# Side-chain requirements at an antibody interface with a cupin domain

A protein surface that mixes charged side chains, small hydrophobic patches and exposed backbone poses a demanding chemical problem. A binder must cover the nonpolar groups while compensating every polar group that it strips of water. The target here, a cupin domain protein from Paenibacillaceae, presents such a surface across several strands and their adjoining loops, and the binder is an antibody Fv.

Target sequence: MPRFDEWHASGPGIERKIFPPGETIMSMMAKLRAGAVGAAHSHPHEQLTFVVSGRLRLEMNGALSVAEAGEQFVIPGGAVHEVTALADTVVVETFTPLRADLLATIADDE

Starting Fv: VH: QVQLVQSGAEVKKPGASVKVSCKAFGYTFDRHLIHWVRQAPGQGLEWVGWIIPDAGVTNYAQKFQGRVTMTRDTSISTAYMELSRLRSDDTAVYYCARMYGGLYAFDIWGQGTMVTVSS VL: DIQMTQSPSSVSASVGDRVTIACRASESLYKYLNWYQQRPGKAPQLLIYAASNLQSGVPSRFSGSGSGTDFTLTINSLQPEDFATYYCQQAGDIDWTFGGGTKLEIK

Computed backbone of the complex, before any changes:
Amino acid sequence: MPRFDEWHASGPGIERKIFPPGETIMSMMAKLRAGAVGAAHSHPHEQLTFVVSGRLRLEMNGALSVAEAGEQFVIPGGAVHEVTALADTVVVETFTPLRADLLATIADDE
Amino acid sequence: QVQLVQSGAEVKKPGASVKVSCKAFGYTFDRHLIHWVRQAPGQGLEWVGWIIPDAGVTNYAQKFQGRVTMTRDTSISTAYMELSRLRSDDTAVYYCARMYGGLYAFDIWGQGTMVTVSS
Amino acid sequence: DIQMTQSPSSVSASVGDRVTIACRASESLYKYLNWYQQRPGKAPQLLIYAASNLQSGVPSRFSGSGSGTDFTLTINSLQPEDFATYYCQQAGDIDWTFGGGTKLEIK
């Protein structure tokens, strides 16, 4: 099982690093190789996706939009969204409330 | 109704180029990657590369770097693959295929385009 | 590159038989392995994605299993129309490698 602050595979061409959470908010980083797809999904949590480097395409509400380094998407809770990396891309994703499903993937404290 | 329709068979001489087209019907062309896969007679499937239609971004298998160019015209929902400096071992059926993002799989294939390279 | 080893390269079986085809990856794919059927003279068709999910319209006699590096495609109660070549394809990395194929011949 992965630990906090460690990179782990999260899908084809995708790695993620989950940071220790706050009380109501959490963040993780993701690395996406060019052409990698973060498959369409939804969750009740509101999400911010900030592009550290690269280019990320978002499909949401029937529209396509692109964020480059220094730009950010806001993904409302419940919105179905899918992302595609248009270059090798690094993002920080932030969620509120806490993603219990993501936290459940983390190994016990040591 | 969802389909990919490719251009017809081509016969080329060594050293020439070929450009194969792949027209999409029944879905939003811009939203899904188009992959190109070839198959030499009696052989298996070999991945050539992909294009992201709305952005025009491409990635090619290392074997084809420098000889393949993938493009598209989104106004007519069409992808193209051009292979240059043809050799006899480029003789193959060339397929285009849609990758449906959430599946990570090639769910719709074109009918294939036979490219024959002979002197 | 992730190398895919598919076995056997060919198999002969009778209508009604159970056939199993194996695919092994040089690196873990987790579950990102797809199976395709190619009938003679036709384009490949997706059978199974993500190791075990049947594509819409695929008969339930087809099933997939496995994770990590070892995967299988099983055809229960083989039918005459199942005469084809079967390919696995890794989707665990974005360089999209196929197995060498398994030709299924009906006795």

Residues are numbered sequentially along each chain, without an antibody numbering scheme, and binder residues are labelled heavy or light. Each design is compared with the parent sequence, the best one available at that point. All structures and effects on binding are computational predictions that only experiments could confirm.

## The CDR-H3 and CDR-H2 contacts

The first design, heavy p.Tyr104Trp, gives a large predicted loss in binding. In the parent sequence, this CDR-H3 tyrosine rests against target Pro12, Val37 and Ala39 and hydrogen bonds to the backbone of the latter two. With tryptophan, the complex cannot be modelled reliably. The indole is aromatic but bulkier and lacks the hydroxyl, which suggests that aromatic character alone does not satisfy this site.

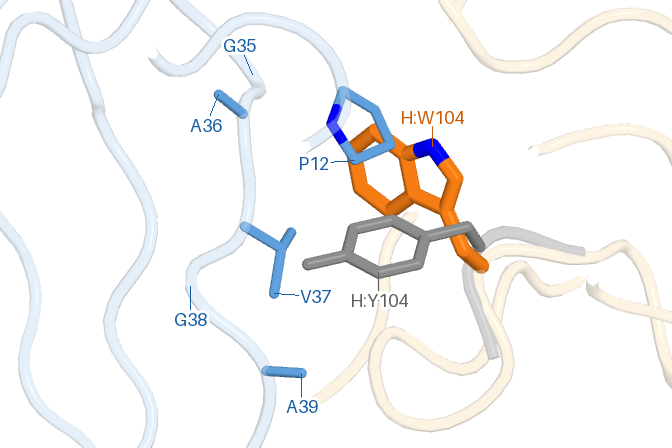
Heavy p.Tyr104Trp is overlaid on the parent pose, with the old side chain gray, the new one orange, and target residues including Pro12, Val37 and Ala39 blue. Throughout, dashed lines are the polar contacts of just the one model drawn; the description keeps to bonds found in a majority of the models.

In CDR-H2, heavy p.Asp54Val is predicted to be strongly deleterious. The aspartate lies against target Arg57 and forms a salt bridge with it, whereas the valine design has no dependable bound structure. A branched hydrocarbon cannot pair with a guanidinium group, so loss of charge complementarity is a plausible cause.

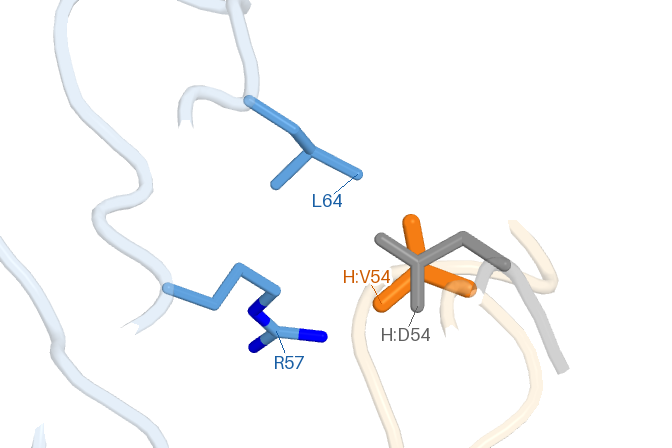
Heavy p.Asp54Val is shown with target Arg57 and Leu64.

Combining heavy p.Trp50Tyr with heavy p.Tyr104Lys is predicted to diminish binding sharply. Heavy Trp50 in CDR-H2 normally covers target Ala34 and Gly35, small residues that let a broad ring approach the backbone. Tyrosine offers less surface there, while lysine removes the CDR-H3 ring altogether. No convincing complex emerges, and this design alone cannot apportion the loss.

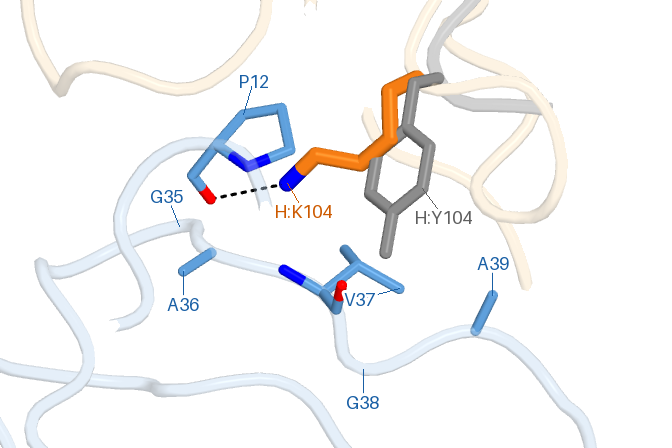
Heavy p.Tyr104Lys is shown near target Pro12 and the segment from Gly35 to Ala39.

## CDR-L3 and the heavy-chain loops

Light p.Ile94Val yields a predicted gain and is carried forward. Both side chains contact target Arg33 from CDR-L3, so the contacts do not explain the improvement. Valine keeps the β-branch with one carbon fewer and may simply fit more comfortably.

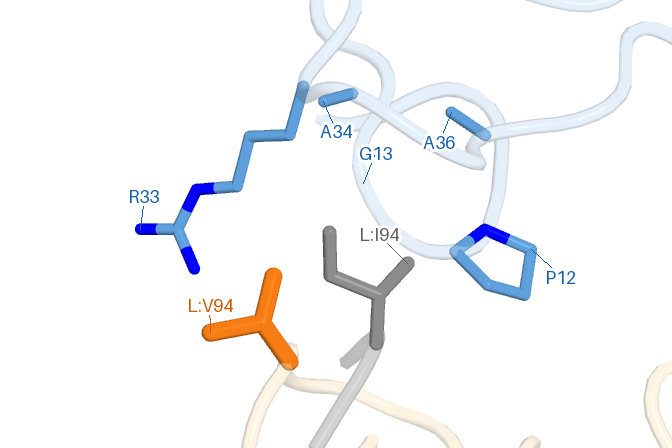
Light p.Ile94Val is shown with target Arg33, Ala34 and Ala36.

On this new parent sequence, heavy p.Tyr104Lys alone is predicted to be severely damaging. The tyrosine here contacts target Pro12 and Val37 and hydrogen bonds to the Val37 backbone; with lysine, the antibody's placement becomes uncertain. A flexible cation is probably a poor substitute for a rigid ring on this largely nonpolar patch. The predicted damage evidently needs no accompanying change at heavy Trp50.

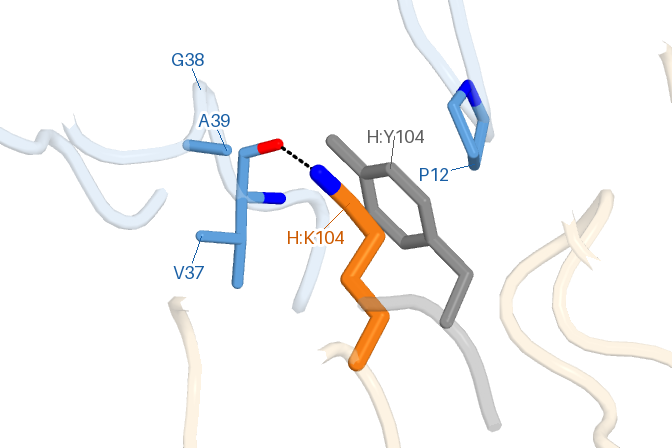
Heavy p.Tyr104Lys is shown beside target Pro12, Val37, Gly38 and Ala39.

A large predicted loss also follows heavy p.Ile52Gln together with heavy p.Tyr104Leu. Heavy Ile52 in CDR-H2 makes a hydrophobic contact with target Leu86, for which a polar amide seems less suited. Leucine keeps heavy position 104 nonpolar, but its side chain cannot hydrogen bond. Either change could be responsible, and there is no trustworthy structure to consult.

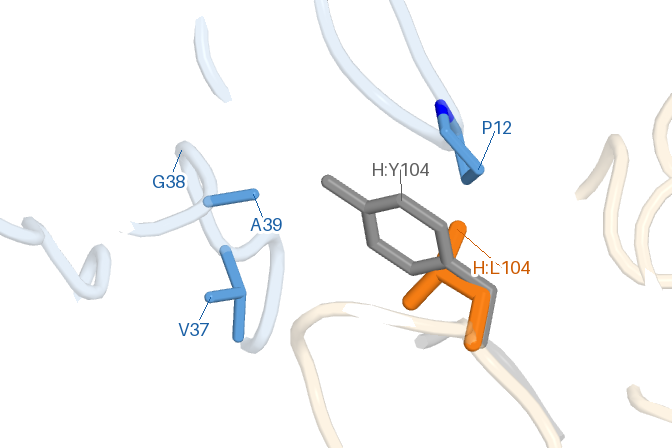
Heavy p.Tyr104Leu is overlaid on the parent pose near target Pro12, Val37 and Ala39.

Heavy p.Arg31Tyr, in CDR-H1, is predicted to be beneficial and joins the parent sequence. The arginine's salt bridge to target Glu59 disappears, but tyrosine still lies against that residue and also reaches target Leu64. The hydrogen bond from its own backbone to target Arg57 persists, as does the bond to the backbone of target Gly62, and heavy Asp54 gains contact with Leu64 too. Better coverage of this leucine appears to outweigh an ion pair, which often contributes little when exposed to water.

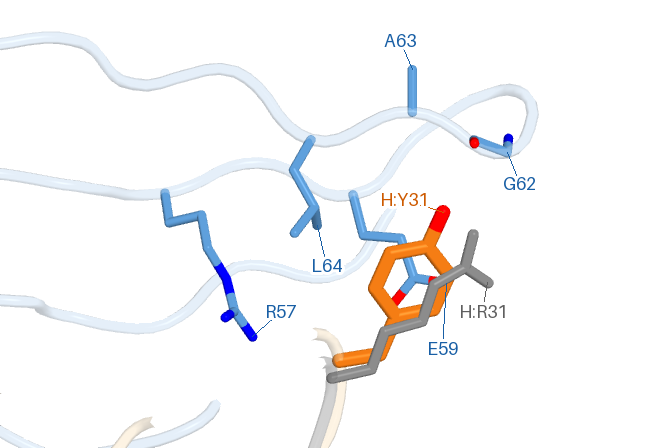
Heavy p.Arg31Tyr is shown with target Arg57, Glu59, Gly62 and Leu64.

## Around the target's Pro12 loop and Arg57 strand

The design bearing light p.Tyr32Phe and light p.Gly92Asn is predicted to be highly deleterious. Phenylalanine preserves the CDR-L1 contacts with target Gly11 and Pro12, and light position 92 in CDR-L3 only grazes target Pro12 and Gly13 before and after. Light Val94, however, loses contact with target Ala36. Replacing glycine may distort CDR-L3, but the contacts scarcely account for so large an effect, and the missing hydroxyl may also matter.

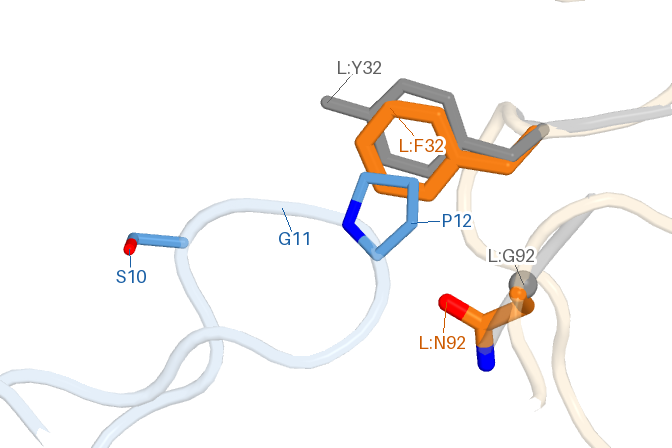
Light p.Tyr32Phe and light p.Gly92Asn are shown with target Ser10, Gly11 and Pro12.

Heavy p.Tyr104His paired with light p.Ala91Gly is predicted to diminish binding greatly. Histidine is shorter and more polar than tyrosine and may be unable both to cover target Pro12 and to reach the Val37 backbone. Light Ala91 makes only marginal contact with that proline, although glycine could loosen CDR-L3. The bound arrangement is unresolved, as is each change's share of the loss.

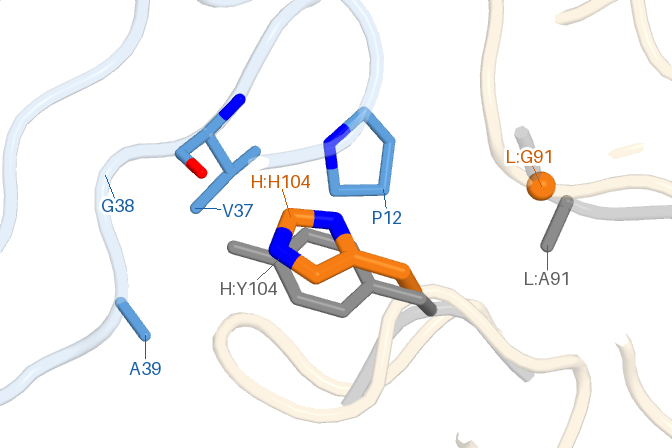
Heavy p.Tyr104His and light p.Ala91Gly are shown near target Pro12, Val37 and Ala39.

Together, heavy p.Asp30Glu and heavy p.Ile52Met produce a large predicted loss. In the parent sequence, heavy Asp30 hydrogen bonds through its backbone to target Arg57, and heavy Ile52 meets target Leu86. Both replacements conserve chemical class, yet no reliable complex is obtained. Added length and flexibility at either position may be the difficulty.

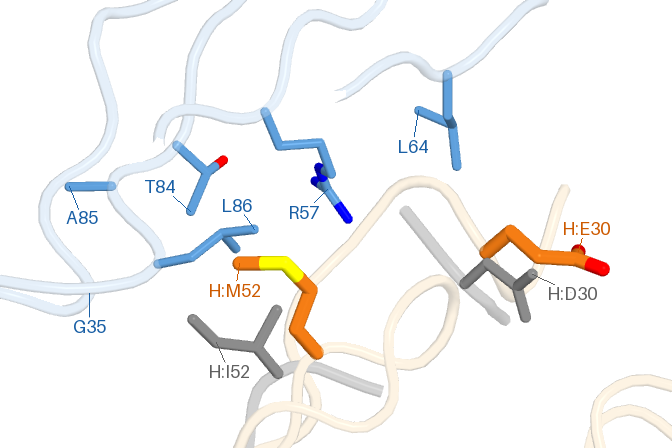
Heavy p.Ile52Met and heavy p.Asp30Glu are shown with target Arg57, Leu64 and Leu86.

Introducing heavy p.Asp54Phe with heavy p.Gly101Tyr is predicted to be very damaging. Phenylalanine keeps the contacts with target Arg57 and Leu64 and extends to Val66 and Leu86, while tyrosine presses against target Val37 and Glu82, which glycine hardly reaches. However, the Arg57 salt bridge is lost, along with the hydrogen bond from the heavy Gly102 backbone to Glu82. The added nonpolar contact apparently fails to repay these polar interactions.

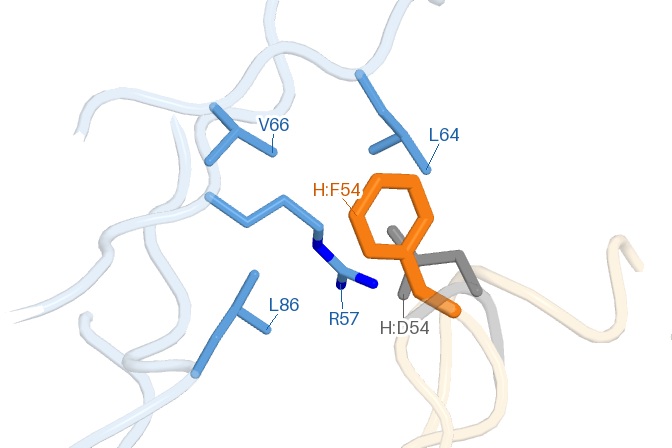
Heavy p.Asp54Phe is shown with target Arg57, Leu64, Val66 and Leu86.

For heavy p.Tyr31Ser with heavy p.Tyr100Ser, the predicted loss is again large. Serine at heavy position 31 only brushes target Arg57 and Glu59, giving up the tyrosine's hydrogen bonds and its contact with target Leu64. Heavy position 100 has no persistent target contact in either form, but its ring might support CDR-H3. The disturbance also spreads: heavy Gly102 loses its bond to target Glu82, and light Tyr32 leaves target Gly11.

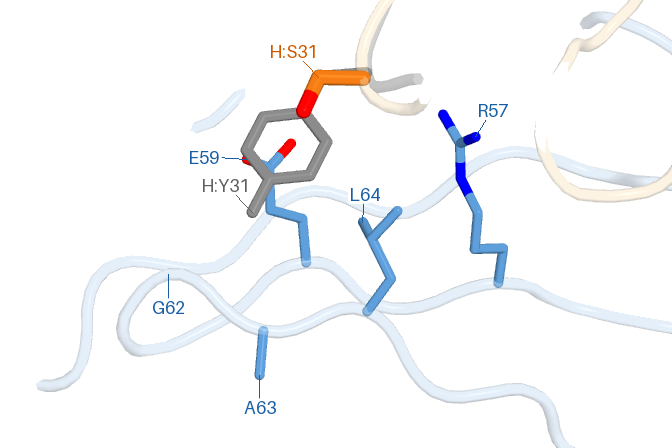
Heavy p.Tyr31Ser is shown with target Arg57, Glu59, Gly62 and Leu64.

Light p.Tyr32Glu is predicted to be strongly deleterious. The ring's contacts with target Gly11 and Pro12 give way to a hydrogen bond with the Gly13 backbone and a salt bridge with Arg33, and the antibody shifts. New contacts arise, including a salt bridge from heavy Asp54 to target Arg55. Meanwhile, heavy Asp30 and Tyr31 lose their backbone bonds to target Arg57, and Tyr31 leaves target Glu59. A locally attractive ion pair thus seems to come at the expense of the wider fit.

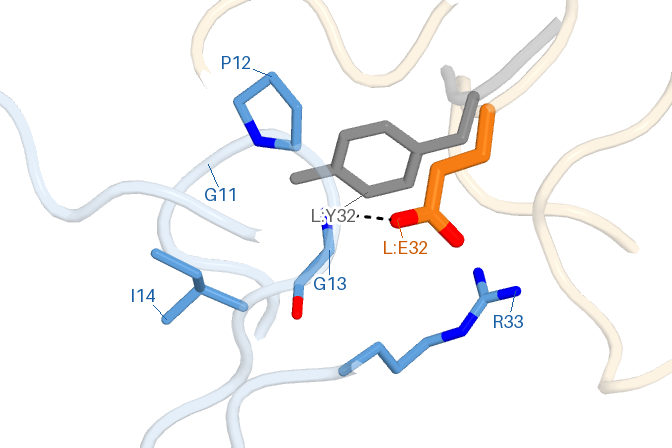
Light p.Tyr32Glu is shown with the parent binder overlaid on the new pose, near target Gly11, Pro12, Gly13 and Arg33.

## CDR-H1, CDR-L1 and CDR-H2

Heavy p.Asp30Thr and heavy p.Leu33Gln are jointly predicted to boost binding, and both enter the parent sequence. Threonine retains the backbone bond to target Arg57, an interaction that needs no carboxylate. Whereas leucine merely skirts target Gly35, Val37 and Thr84, glutamine hydrogen bonds to the Gly35 backbone. Heavy Tyr31 also gains a bond to the backbone of target Ala63. Satisfying exposed peptide groups is a reasonable explanation, although neither change is tested alone.

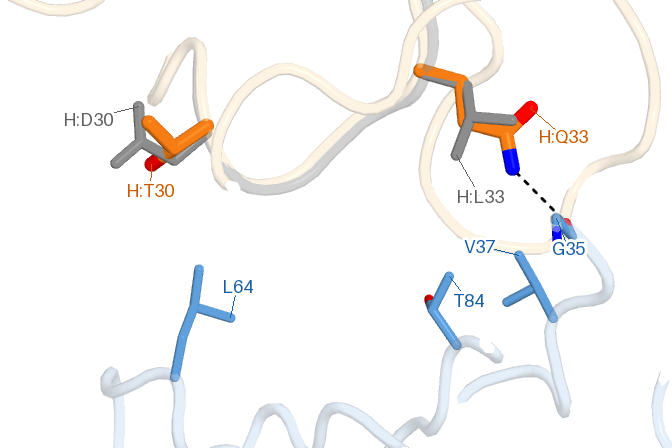
Heavy p.Asp30Thr and heavy p.Leu33Gln are shown with target Gly35, Val37, Leu64 and Thr84.

A predicted loss accompanies heavy p.Tyr31Ser combined with heavy p.Met99Tyr. Serine again surrenders the ring's contacts and hydrogen bonds, while heavy position 99 in CDR-H3 stays at the fringe of target Val37. Heavy Tyr104 gains contact and a hydrogen bond with target Ala39, but heavy Gly102 loses target Glu82 and light Asp95 loses its salt bridge to target Arg33. Both serine designs are consistent with a need for bulk at heavy position 31, though neither isolates it.

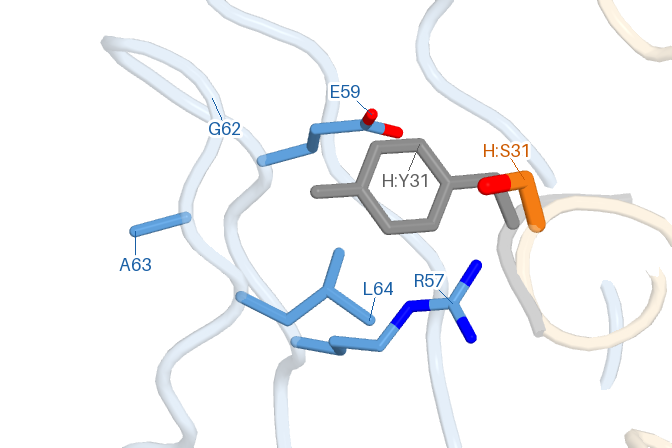
Heavy p.Tyr31Ser is shown beside target Arg57, Glu59, Ala63 and Leu64.

Light p.Tyr32Trp is predicted to be neutral, and the parent sequence keeps tyrosine. The indole maintains contact with target Pro12, though not Gly11. Aromatic faces associate favorably with proline rings, which may explain why tryptophan is tolerated where glutamate is not.

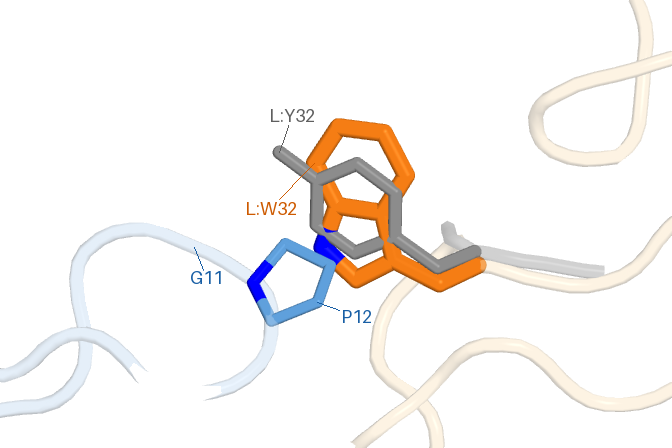
Light p.Tyr32Trp is shown with target Gly11 and Pro12.

Heavy p.Val57Gln is predicted to diminish binding and is not retained. Both residues touch target Leu86 from CDR-H2, so no lost contact explains the result. Holding a flexible, polar side chain against leucine probably costs more than placing a compact hydrocarbon there.

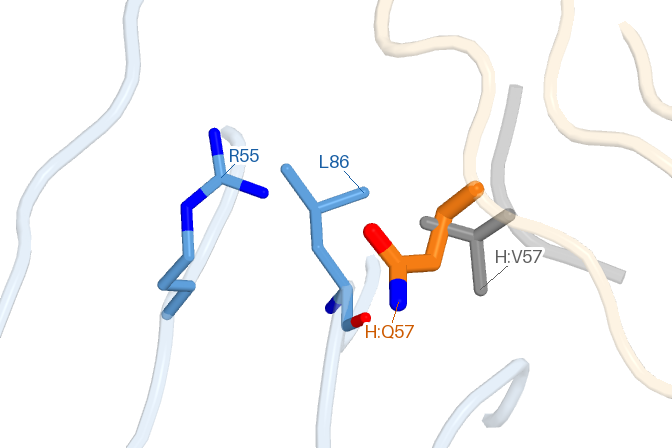
Heavy p.Val57Gln is shown with target Arg55 and Leu86.

## The interface as a whole

The best design combines heavy p.Asp30Thr, p.Arg31Tyr and p.Leu33Gln with light p.Ile94Val. It shows a large predicted gain over the starting Fv, and its interface is modelled with confidence.

Final Fv: VH: QVQLVQSGAEVKKPGASVKVSCKAFGYTFTYHQIHWVRQAPGQGLEWVGWIIPDAGVTNYAQKFQGRVTMTRDTSISTAYMELSRLRSDDTAVYYCARMYGGLYAFDIWGQGTMVTVSS VL: DIQMTQSPSSVSASVGDRVTIACRASESLYKYLNWYQQRPGKAPQLLIYAASNLQSGVPSRFSGSGSGTDFTLTINSLQPEDFATYYCQQAGDVDWTFGGGTKLEIK

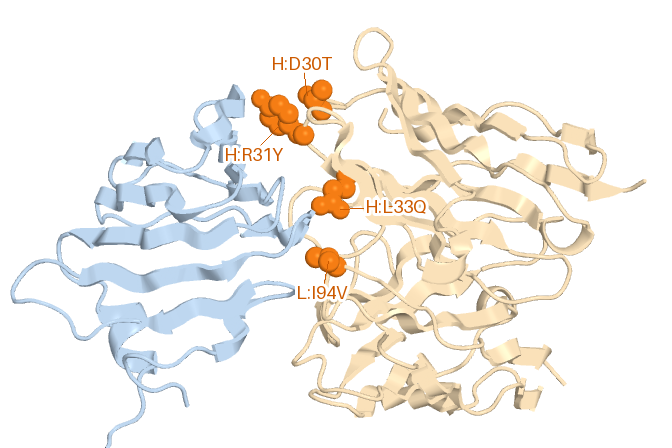
The whole final complex is shown with the target pale blue, the binder pale orange, and the side chains that differ from the start as orange spheres.

The predictions favor aromatic residues that also meet the target's polar needs. Heavy Tyr104 covers target Pro12 and Val37 while bonding to the backbone, and every design that replaces it fares much worse. Heavy Tyr31 plays a similar part along target Glu59 to Leu64. Light position 32 accepts tyrosine or tryptophan against target Pro12.

Around these rings, the favored design pairs heavy Asp54 with target Arg57, and light Asp93 and Asp95 with target Arg33, beside a compact light Val94. Heavy Ile52, Ala55 and Val57 give target Leu86 a nonpolar setting, and heavy Trp50 covers target Ala34 and Gly35. Heavy Thr30 and Gln33 are favored as a pair, with the amide reaching the target backbone.

The predictions disfavor lysine at heavy position 104, glutamate at light position 32, hydrophobic replacements for heavy Asp54 and glutamine facing target Leu86. Less directly, they argue against shrinking heavy Tyr31, enlarging heavy Gly101 or light Gly92, and disturbing the bond from heavy Gly102 to target Glu82. Additional contact appears useful only when the backbone hydrogen bonds and the overall pose survive.